# Worked Problems in Binder Design: An Antibody Fv Against a Cupin Domain

The target is a cupin domain from Actinomycetes. The binder is an antibody Fv with a heavy chain (HC) and a light chain (LC); residues are numbered sequentially along each chain, not by an antibody scheme.

Target sequence: MVSFLGRRSVGAVVVPPAEALDYRPAEWAGALVVVEHGTLEVECANGVGARFEAGAVLTFANVRPRRLLNPGAVPLVLSMVRPTPHRR

Starting binder, the first current lead: VH: EVKLLESGGGLVQPGGSQKLSCAASGFTLSDHILSWVRQAPGKGLEWIGEITFASGTTNYTPSLKDKFIISRDNAKNTLYLQMSKVRSEDTALYYCARFSSRGYAYWGQGTTLTVSS VL: DIVMTQAAFSNPVTLGTSASISCRSSKSVKDPLGYTALYWYLQKPGQSPQLLIYQLSKLGSGVPDRFSSSGSGTDFTLRISRVEAEDVGVYYCAQGLDKPFTFGGGTKLEIK

Structure prediction before any mutation:
């Protein structure tokens, strides 16, 4: 628990309808992820998936995602908040 | 090149069962959203349902969901539509199509199911 | 379900003139970000449907710019300038905002 040692960084990602992103631990691990719009489907390596609607807040602490998918017909907007451990 | 080829149509008795196939080439089927759409003779297009990505989550038009099962075989890169207890109103041309951020840009040529006594 | 409504036919048009095809949805097909999940498809005689328009007004691949589409949250119009013989067929509007994806009943365009 070192949340006061660094700043938080906020990013946003837009996934077009019916498209996917490969999961990259460097970008997403340790982040708090908010589904701002649309539907997120998280696909894990074992093929198990879960869906999250707008307003959902999640982390990837106990899963190993393969892809982040937009199963919908509207844009998926995700925001992520992660601690910034230290300024250079 | 992206191609979709439906098969498995033909003549079927009322009350019977049928399984339609859609062979996909030029892309990996489980990386996309695939759908079945049918068209009764002289009628418009009717969306049946979809299967999404590797997880295989399906969605159906509510009035049709007890009649149809959408599935796929990823090793064969093939989409399926299983129909049960077919009736004369199920006579139609059945298309498979791929959905993307641009909508349904890829369609097969369709396969005809005819239900007759 | 969002119902898409079209007239079954339009008047036959003279080659080289303009045509308009109307579509109405039973509720808005626009999401809170302003993304409009409206599509137009053409089915030529004996052929599979082909995409003309997506996201209300964007042209599908290879679709000539004499096709255009506009509208509000529930009222939509496809316009065809300089109608050609190859434009004969049935035009379907469709929405993807809510599942099930739904098509209109189709509007037949004929050349006079």

Every structure here, and every gain, loss or neutral result, is a computed estimate and not a measurement.

## 1. HC S55P/F99G with LC P32S

Problem: Would you kindly tell me whether the HC S55P/F99G, LC P32S mutant is a gain or a loss for binding, in your view?

Solution: Seemingly a loss, and a large one, by prediction. In the current lead, HC Ser55 (CDR-H2) hydrogen-bonds to target Glu41, HC Phe99 (CDR-H3) packs against Ala18 and Ala73, and LC Pro32 (CDR-L1) rests on His37. The mutant yields no bound arrangement the model trusts, so its new contacts can't be read. Proline and glycine remove a polar and an aromatic side chain, which may contribute, but the three mutations can't be separated. The lead is unchanged.

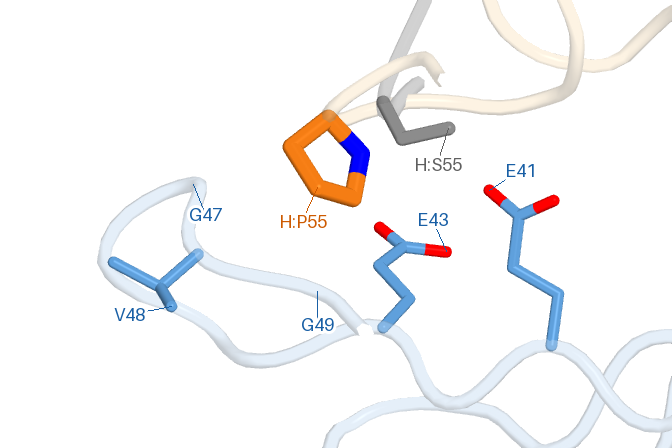
HC S55P, with the old side chain in gray, the new one in orange and target residues including Glu41, Glu43 and Gly47 in blue. In every panel, a dashed line is a polar contact in that particular model; the text follows the consensus of the predictions, so the two can differ.

## 2. LC Y35R

Problem: Say whether LC Y35R raises predicted binding.

Solution: It doesn't; the prediction is a large drop. LC Tyr35, in CDR-L1, packs against target Val74 and Pro75 in the current lead. With arginine there, the model finds no dependable placement for the binder. This mutation stands alone, so the loss is its own. A likely reason is that a charged side chain is a poor match for a valine and a proline. Tyr35 stays.

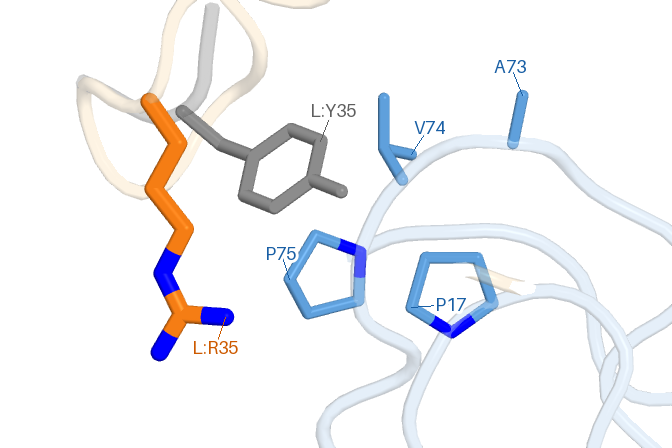
LC Y35R laid onto the earlier design's pose, near target Pro17, Ala73, Val74 and Pro75.

## 3. LC D31F

Problem: Could LC D31F strengthen the binder's hold on the target?

Solution: No, it likely weakens binding, by a plain margin. LC Asp31 (CDR-L1) only grazes target Val74 and Pro75 in the current lead. Phe31 gains real packing on His37, Pro75 and Val77, yet the whole binder shifts in the model. HC Ile33 picks up Gly72, HC Phe99 picks up Pro17 and LC Leu33 picks up Val14. In exchange, HC Asp31 loses its salt bridge with Arg67, HC Thr52 loses its hydrogen bond to Arg51, and HC Phe99 leaves Ala18. The new greasy contacts probably don't repay the lost polar ones. Asp31 remains in the lead.

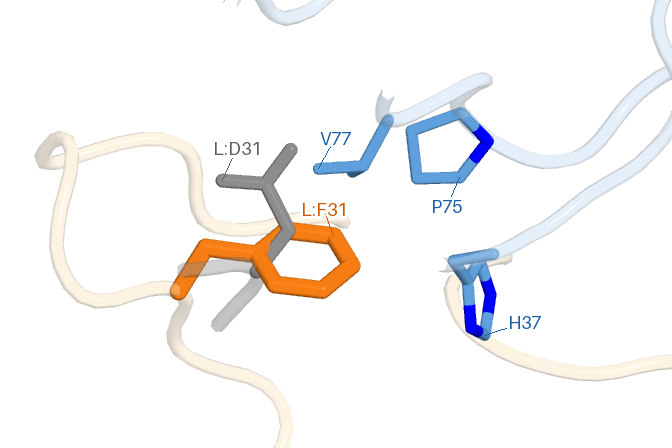
LC D31F, with the old binder laid onto the new pose, near target His37, Pro75 and Val77.

## 4. LC L33A

Problem: Would you kindly tell me whether the LC L33A mutant is a gain or a loss for binding, in your view?

Solution: Seemingly a loss, of plain size, by prediction. LC Leu33, in CDR-L1, packs on target His37. Ala33 makes no steady contact with the target at all. The inference is simple: alanine's side chain is too small to cover the surface that leucine covers. The lead keeps Leu33.

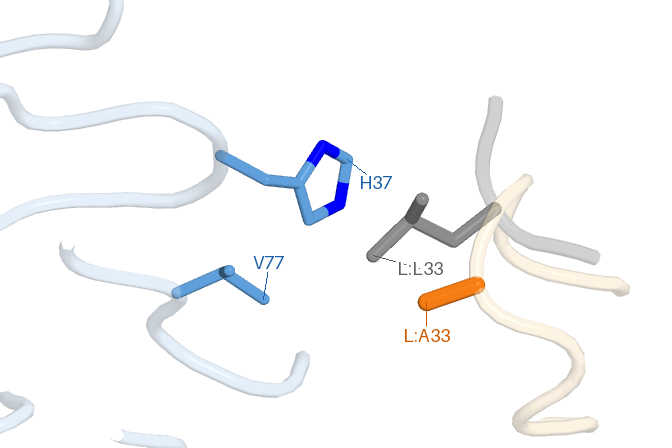
LC L33A, near target His37 and Val77.

## 5. HC D31E/S55D/S101A

Problem: Say whether HC D31E/S55D/S101A raises predicted binding.

Solution: It doesn't; it lowers it by a large margin. In the current lead, HC Asp31 (CDR-H1) forms a salt bridge with target Arg67, HC Ser55 (CDR-H2) hydrogen-bonds to Glu41, and HC Ser101 (CDR-H3) pairs backbone to backbone with Pro17 while also packing on Pro17 and Glu19 and hydrogen-bonding to Glu19. Glu31 holds nothing steadily. Asp55 gains a salt bridge with Arg51 but sits close to Glu41, where like charges should repel. Ala101 keeps only the backbone pairing. All three positions lose something, so the blame stays shared, and the lead stands.

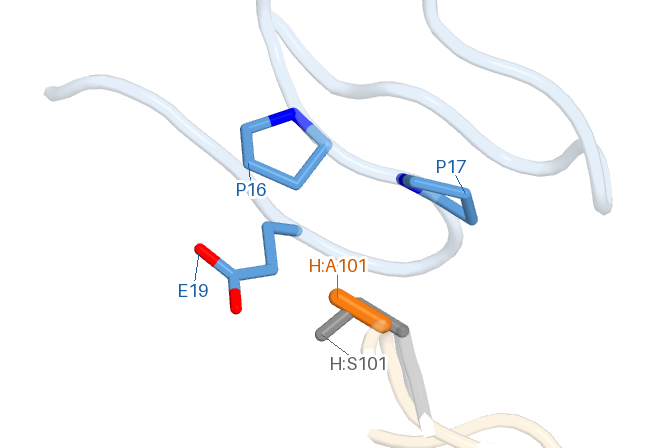
HC S101A, near target Pro16, Pro17 and Glu19.

## 6. LC A37L

Problem: Could LC A37L improve predicted binding to the target?

Solution: No, it likely reduces binding, and by a lot. LC Ala37, in CDR-L1, lightly touches target Ala73 in the current lead. With leucine in its place, the model no longer offers a binding arrangement worth trusting. Leucine is much bulkier than alanine, so crowding is a reasonable suspicion, though no contacts are available to confirm it. Ala37 stays.

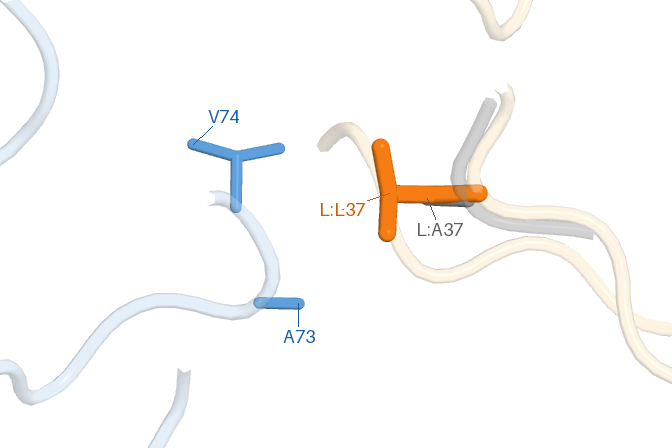
LC A37L laid onto the earlier design's pose, near target Ala73 and Val74.

## 7. HC A54K with LC Y35F

Problem: Would you kindly tell me whether the HC A54K, LC Y35F mutant is a gain or a loss for binding, in your view?

Solution: Seemingly a gain, by prediction. HC Ala54 (CDR-H2) packs on target Glu43; Lys54 packs on both Glu43 and Gly47. Its positive charge suits Glu43, although it also lies near Arg66 and Arg67, which should cost something. LC Phe35 (CDR-L1) covers the same Val74 and Pro75 as Tyr35 did, so the tyrosine hydroxyl seems dispensable there. The two mutations arrive together and can't be credited separately. Both carry forward into the new current lead.

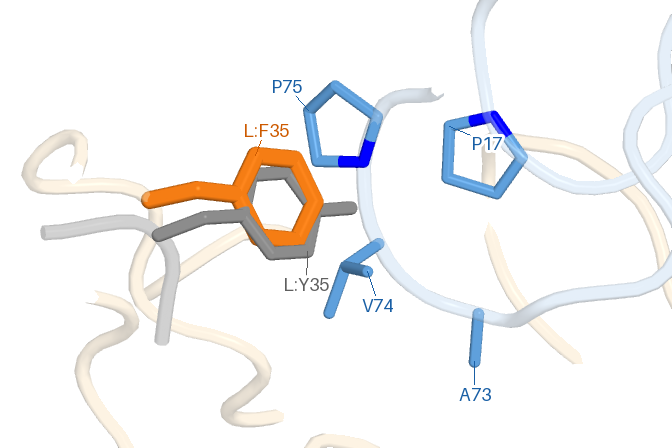
LC Y35F, near target Pro17, Ala73, Val74 and Pro75.

## 8. HC I33F/T52S/S55T

Problem: Say whether HC I33F/T52S/S55T raises predicted binding.

Solution: It doesn't; it lowers it sharply. In the current lead, HC Ile33 (CDR-H1) packs on target Ala18 and Pro71, while in CDR-H2 Thr52 hydrogen-bonds to Arg51 and Ser55 to Glu41. The mutant has no reliably modelled pose. T52S and S55T both keep a hydroxyl, so the larger, aromatic Phe33 may be the greater disturbance, but this trio can't prove it. The lead is untouched.

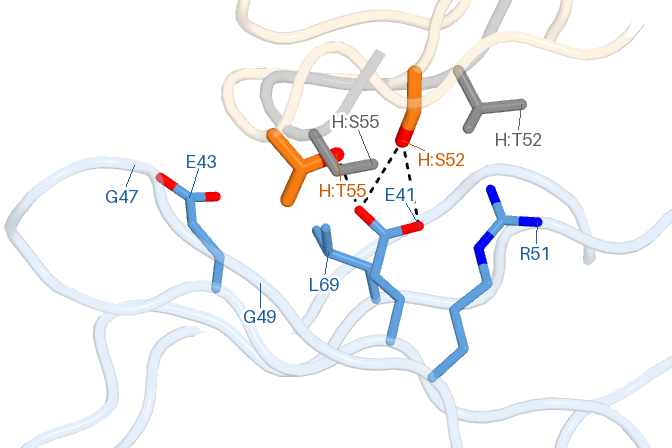
HC S55T and T52S, near target residues including Glu41, Glu43 and Arg51.

## 9. HC N59H/S101I with LC G96A

Problem: Could HC N59H/S101I with LC G96A boost predicted binding?

Solution: No, it likely reduces binding, again by a large margin. HC Asn59 (CDR-H2) brushes target Arg51, and LC Gly96 (CDR-L3) brushes Ala73. HC Ser101 (CDR-H3) does far more, pairing with the backbone of Pro17 and hydrogen-bonding to Glu19. The mutant's pose can't be trusted, so the fate of each contact is unknown. Isoleucine can't offer Glu19 a side-chain hydrogen bond, which is a plausible part of the loss, not a proven one. All three original residues stay.

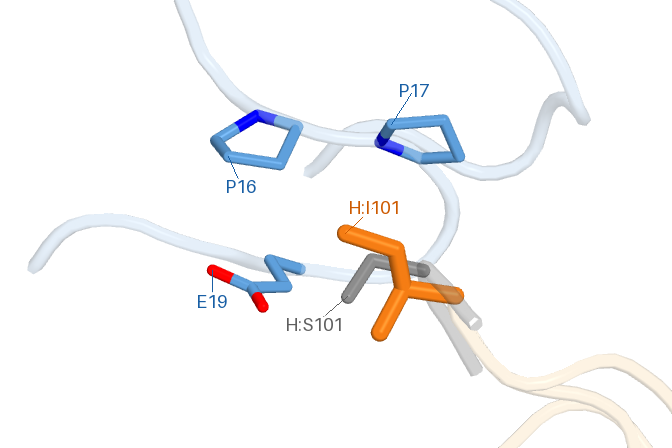
HC S101I, near target Pro16, Pro17 and Glu19.

## 10. LC D31E

Problem: Would you kindly tell me whether the LC D31E mutant is a gain or a loss for binding, in your view?

Solution: Seemingly a loss, of plain size, by prediction. In the current lead, LC Asp31 (CDR-L1) now hydrogen-bonds to target His37 and packs on it. Glu31 does both as well, keeping the charge, but neighbouring LC Pro32 loses its packing on His37. Perhaps the longer side chain takes up room that Pro32 had used. Asp31 is kept.

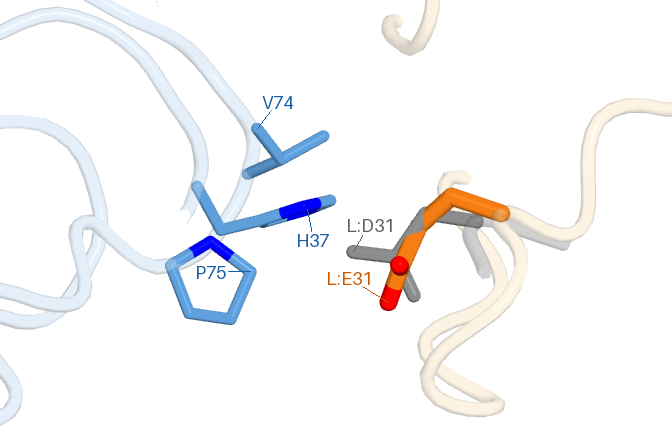
LC D31E, near target His37, Val74 and Pro75.

## 11. HC I33T/K54A

Problem: Say whether HC I33T/K54A raises predicted binding.

Solution: It doesn't; it lowers it by a large margin. HC Ile33 (CDR-H1) packs on target Ala18 and Pro71, but Thr33 only skims Ala18. HC Lys54 (CDR-H2) packs on Glu43 and Gly47, but Ala54 makes only faint contacts with Glu43, Arg67 and Leu69. HC Thr57 gains a hydrogen bond to Arg51, while HC Asp31 loses its salt bridge with Arg67 and HC Ser101 its packing on Glu19. Both replacements are smaller or more polar than what they replace, which fits the thinner interface. Ile33 and Lys54 stay in the lead.

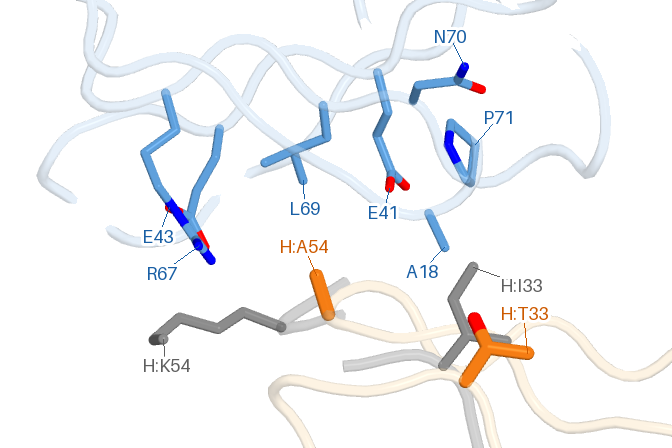
HC K54A and I33T, near target residues including Ala18, Glu43 and Pro71.

## 12. HC S100T

Problem: Could HC S100T improve predicted binding to the target?

Solution: Yes, it likely boosts binding. HC Ser100, in CDR-H3, makes only slight contact with target Pro17 and Ala18, and Thr100 does just the same. The contacts therefore don't explain the gain. Threonine keeps the hydroxyl and adds a methyl group, but nothing here shows how that helps. Thr100 joins Lys54 and Phe35 in the new current lead.

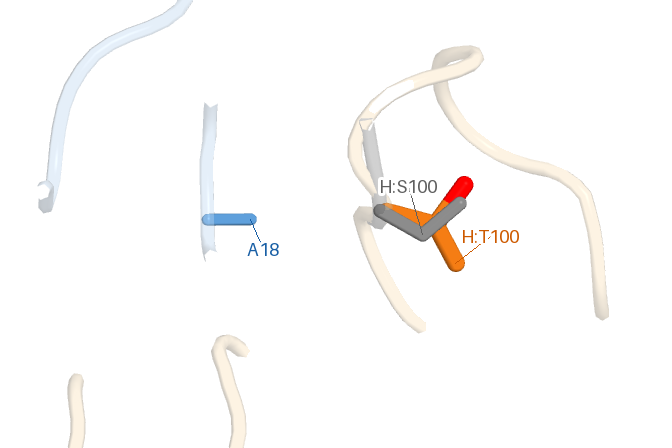
HC S100T, near target Ala18.

## 13. HC F53S

Problem: Would you kindly tell me whether the HC F53S mutant is a gain or a loss for binding, in your view?

Solution: Seemingly a loss, and a large one, by prediction. HC Phe53, in CDR-H2, packs across target Ala18, Leu69, Asn70 and Pro71. Ser53 gives up all four and makes a hydrogen bond to Glu41 instead. The salt bridge between HC Asp31 and Arg67 also disappears, while HC Lys54 is no longer crowded by Arg67. The likely lesson is that one polar contact doesn't replace a broad aromatic one. Phe53 stays.

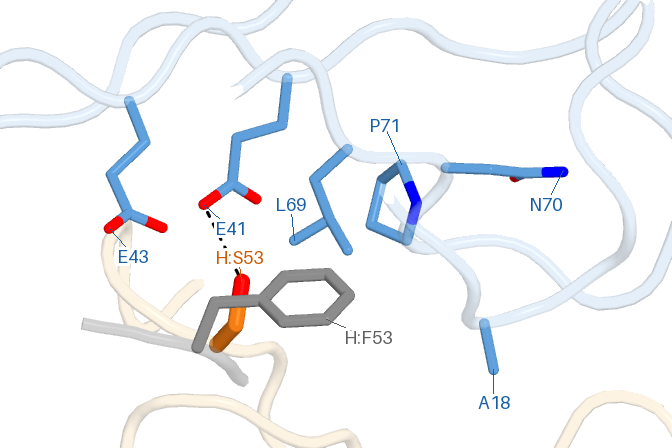
HC F53S, near target residues including Ala18, Glu41, Leu69 and Pro71.

## 14. HC S30T with LC P32S/L33I

Problem: Say whether HC S30T with LC P32S/L33I raises predicted binding.

Solution: It does. HC Ser30 (CDR-H1) has no steady target contact, whereas Thr30 hydrogen-bonds to target Arg67 through its own backbone. In CDR-L1, LC Pro32 packs on His37, and Ser32 hydrogen-bonds to it instead. LC Leu33 also packs on His37, and Ile33 reaches Pro75 as well. HC Lys54 is again freed from its like-charged neighbour Arg67. Every mutated position gains or trades up to a more specific contact, which fits the result, but the credit is shared. P32S also appears in the first problem's failed trio, so its effect alone stays unknown. All three mutations enter the new current lead.

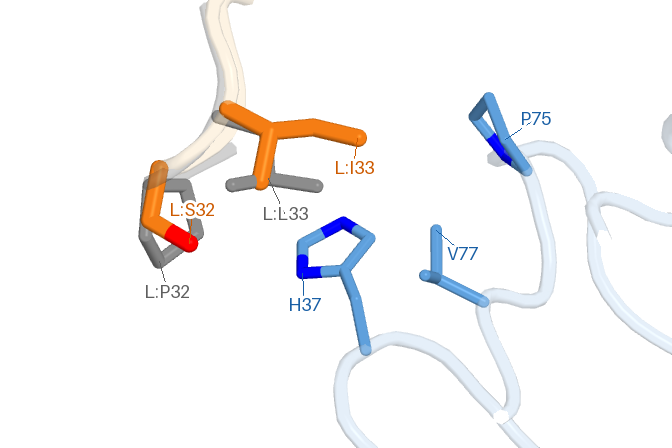
LC L33I and P32S, near target His37, Pro75 and Val77.

## 15. LC D31W

Problem: Could LC D31W strengthen the binder's hold on the target?

Solution: No, it likely reduces binding, by a large margin. LC Asp31 (CDR-L1) hydrogen-bonds to target His37 and packs on it. Trp31 leaves the model without a credible pose. Tryptophan is far larger and has no negative charge, so either difference could be responsible. Asp31 holds its place.

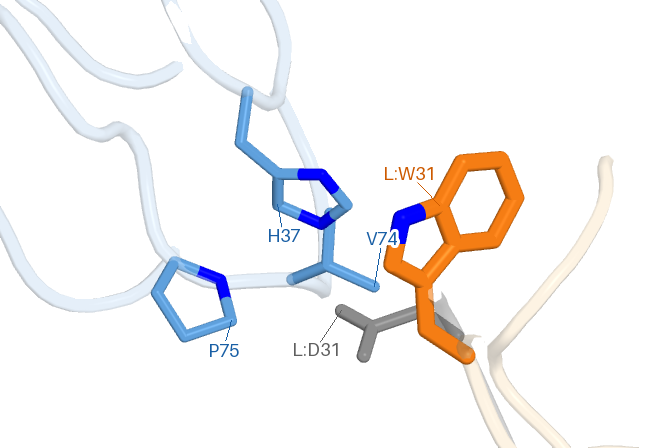
LC D31W laid onto the earlier design's pose, near target His37, Val74 and Pro75.

## 16. LC D31H

Problem: Would you kindly tell me whether the LC D31H mutant is a gain or a loss for binding, in your view?

Solution: Seemingly a loss, of plain size, by prediction. LC His31 (CDR-L1) packs on target His37 and Val74, but the hydrogen bond that Asp31 makes to His37 is gone. So are the one from LC Ser32 to His37 and the backbone one from HC Thr30 to Arg67. A wider packing surface seems not to make up for three lost polar contacts. The lead keeps Asp31.

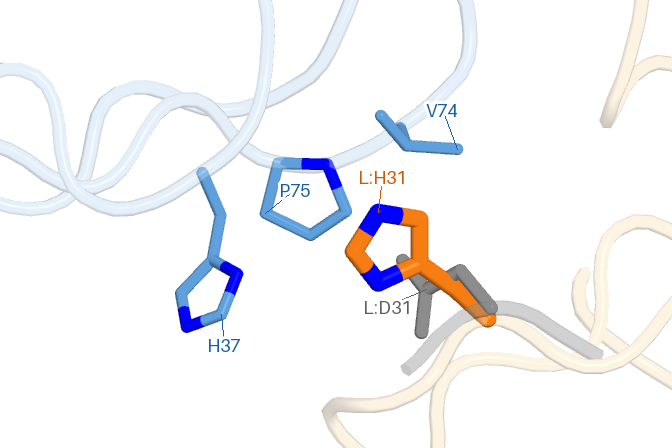
LC D31H, near target His37, Val74 and Pro75.

## 17. HC I33Y/F53L/F99R

Problem: Say whether HC I33Y/F53L/F99R raises predicted binding.

Solution: It doesn't; it lowers it by a large margin. HC Tyr33 (CDR-H1) still packs on target Ala18 and Pro71, as Ile33 does. HC Leu53 (CDR-H2) keeps only Leu69 of Phe53's four partners. HC Arg99 (CDR-H3) trades Phe99's packing on Ala73 for packing on Ala18 and side-chain hydrogen bonds to the backbone of Pro71 and Gly72. LC Phe101 gains Ala73, but HC Thr30 loses Arg67, HC Thr52 loses Arg51 and HC Lys54 loses Gly47. Leucine's smaller, non-aromatic surface may be part of the cause, though the three mutations can't be untangled. The lead is unchanged.

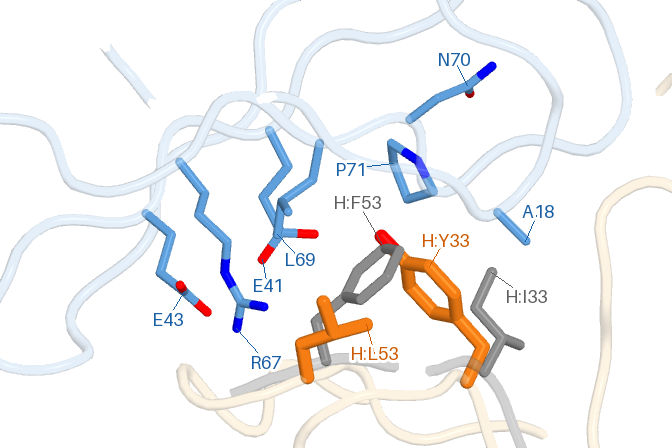
HC F53L and I33Y, near target residues including Ala18, Leu69 and Pro71.

## The best design and what this target wants

The overall best is the lead from problem 14, carrying HC S30T/A54K/S100T and LC P32S/L33I/Y35F. It is predicted to bind far better than the starting binder.

Best design: VH: EVKLLESGGGLVQPGGSQKLSCAASGFTLTDHILSWVRQAPGKGLEWIGEITFKSGTTNYTPSLKDKFIISRDNAKNTLYLQMSKVRSEDTALYYCARFTSRGYAYWGQGTTLTVSS VL: DIVMTQAAFSNPVTLGTSASISCRSSKSVKDSIGFTALYWYLQKPGQSPQLLIYQLSKLGSGVPDRFSSSGSGTDFTLRISRVEAEDVGVYYCAQGLDKPFTFGGGTKLEIK

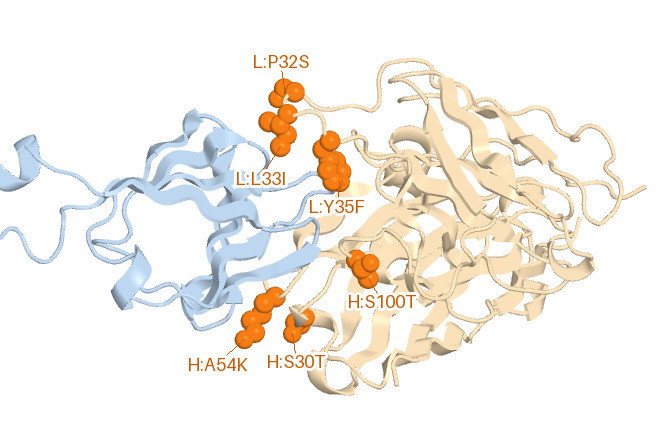
The whole final complex, with the target in pale blue, the binder in pale orange and the side chains that differ from the start as orange spheres.

On the heavy chain, the predictions favor a broad aromatic at 53, over target Ala18, Leu69, Asn70 and Pro71. Serine alone costs a great deal there, and leucine fares badly in company. Ile33 covers Ala18 and Pro71; phenylalanine, threonine and tyrosine all appear in losing mutants, but never alone. Phe99 likewise loses only in groups, to glycine and to arginine.

Around this greasy patch, the target's charges call for polar partners. Asp31 suits Arg67, Thr52 suits Arg51, and Ser55 and Ser101 suit Glu41 and Glu19. Changes at these positions all come in losing groups, so keeping them is prudent, not proven. Lysine at 54, facing Glu43, arrives in a winning pair, and its removal belongs to a losing one. Thr100 helps alone, for reasons the contacts don't show.

On the light chain, Asp31 is the clearest case: phenylalanine, glutamate, tryptophan and histidine each lose alone, so both charge and compact size appear to matter beside His37. Position 33 wants a branched greasy side chain, since alanine loses contact and isoleucine sits in a winning trio. Position 35 wants an uncharged aromatic against Val74 and Pro75, and Ala37 should stay small.

What the predictions advise against is arginine at LC 35, bulk at LC 31 or 37, a small polar residue at HC 53, and a new negative charge near Glu41. They also favor checking distant contacts after any change, because several losing mutants gain packing locally while polar contacts with Arg51, Arg67 or His37 are lost.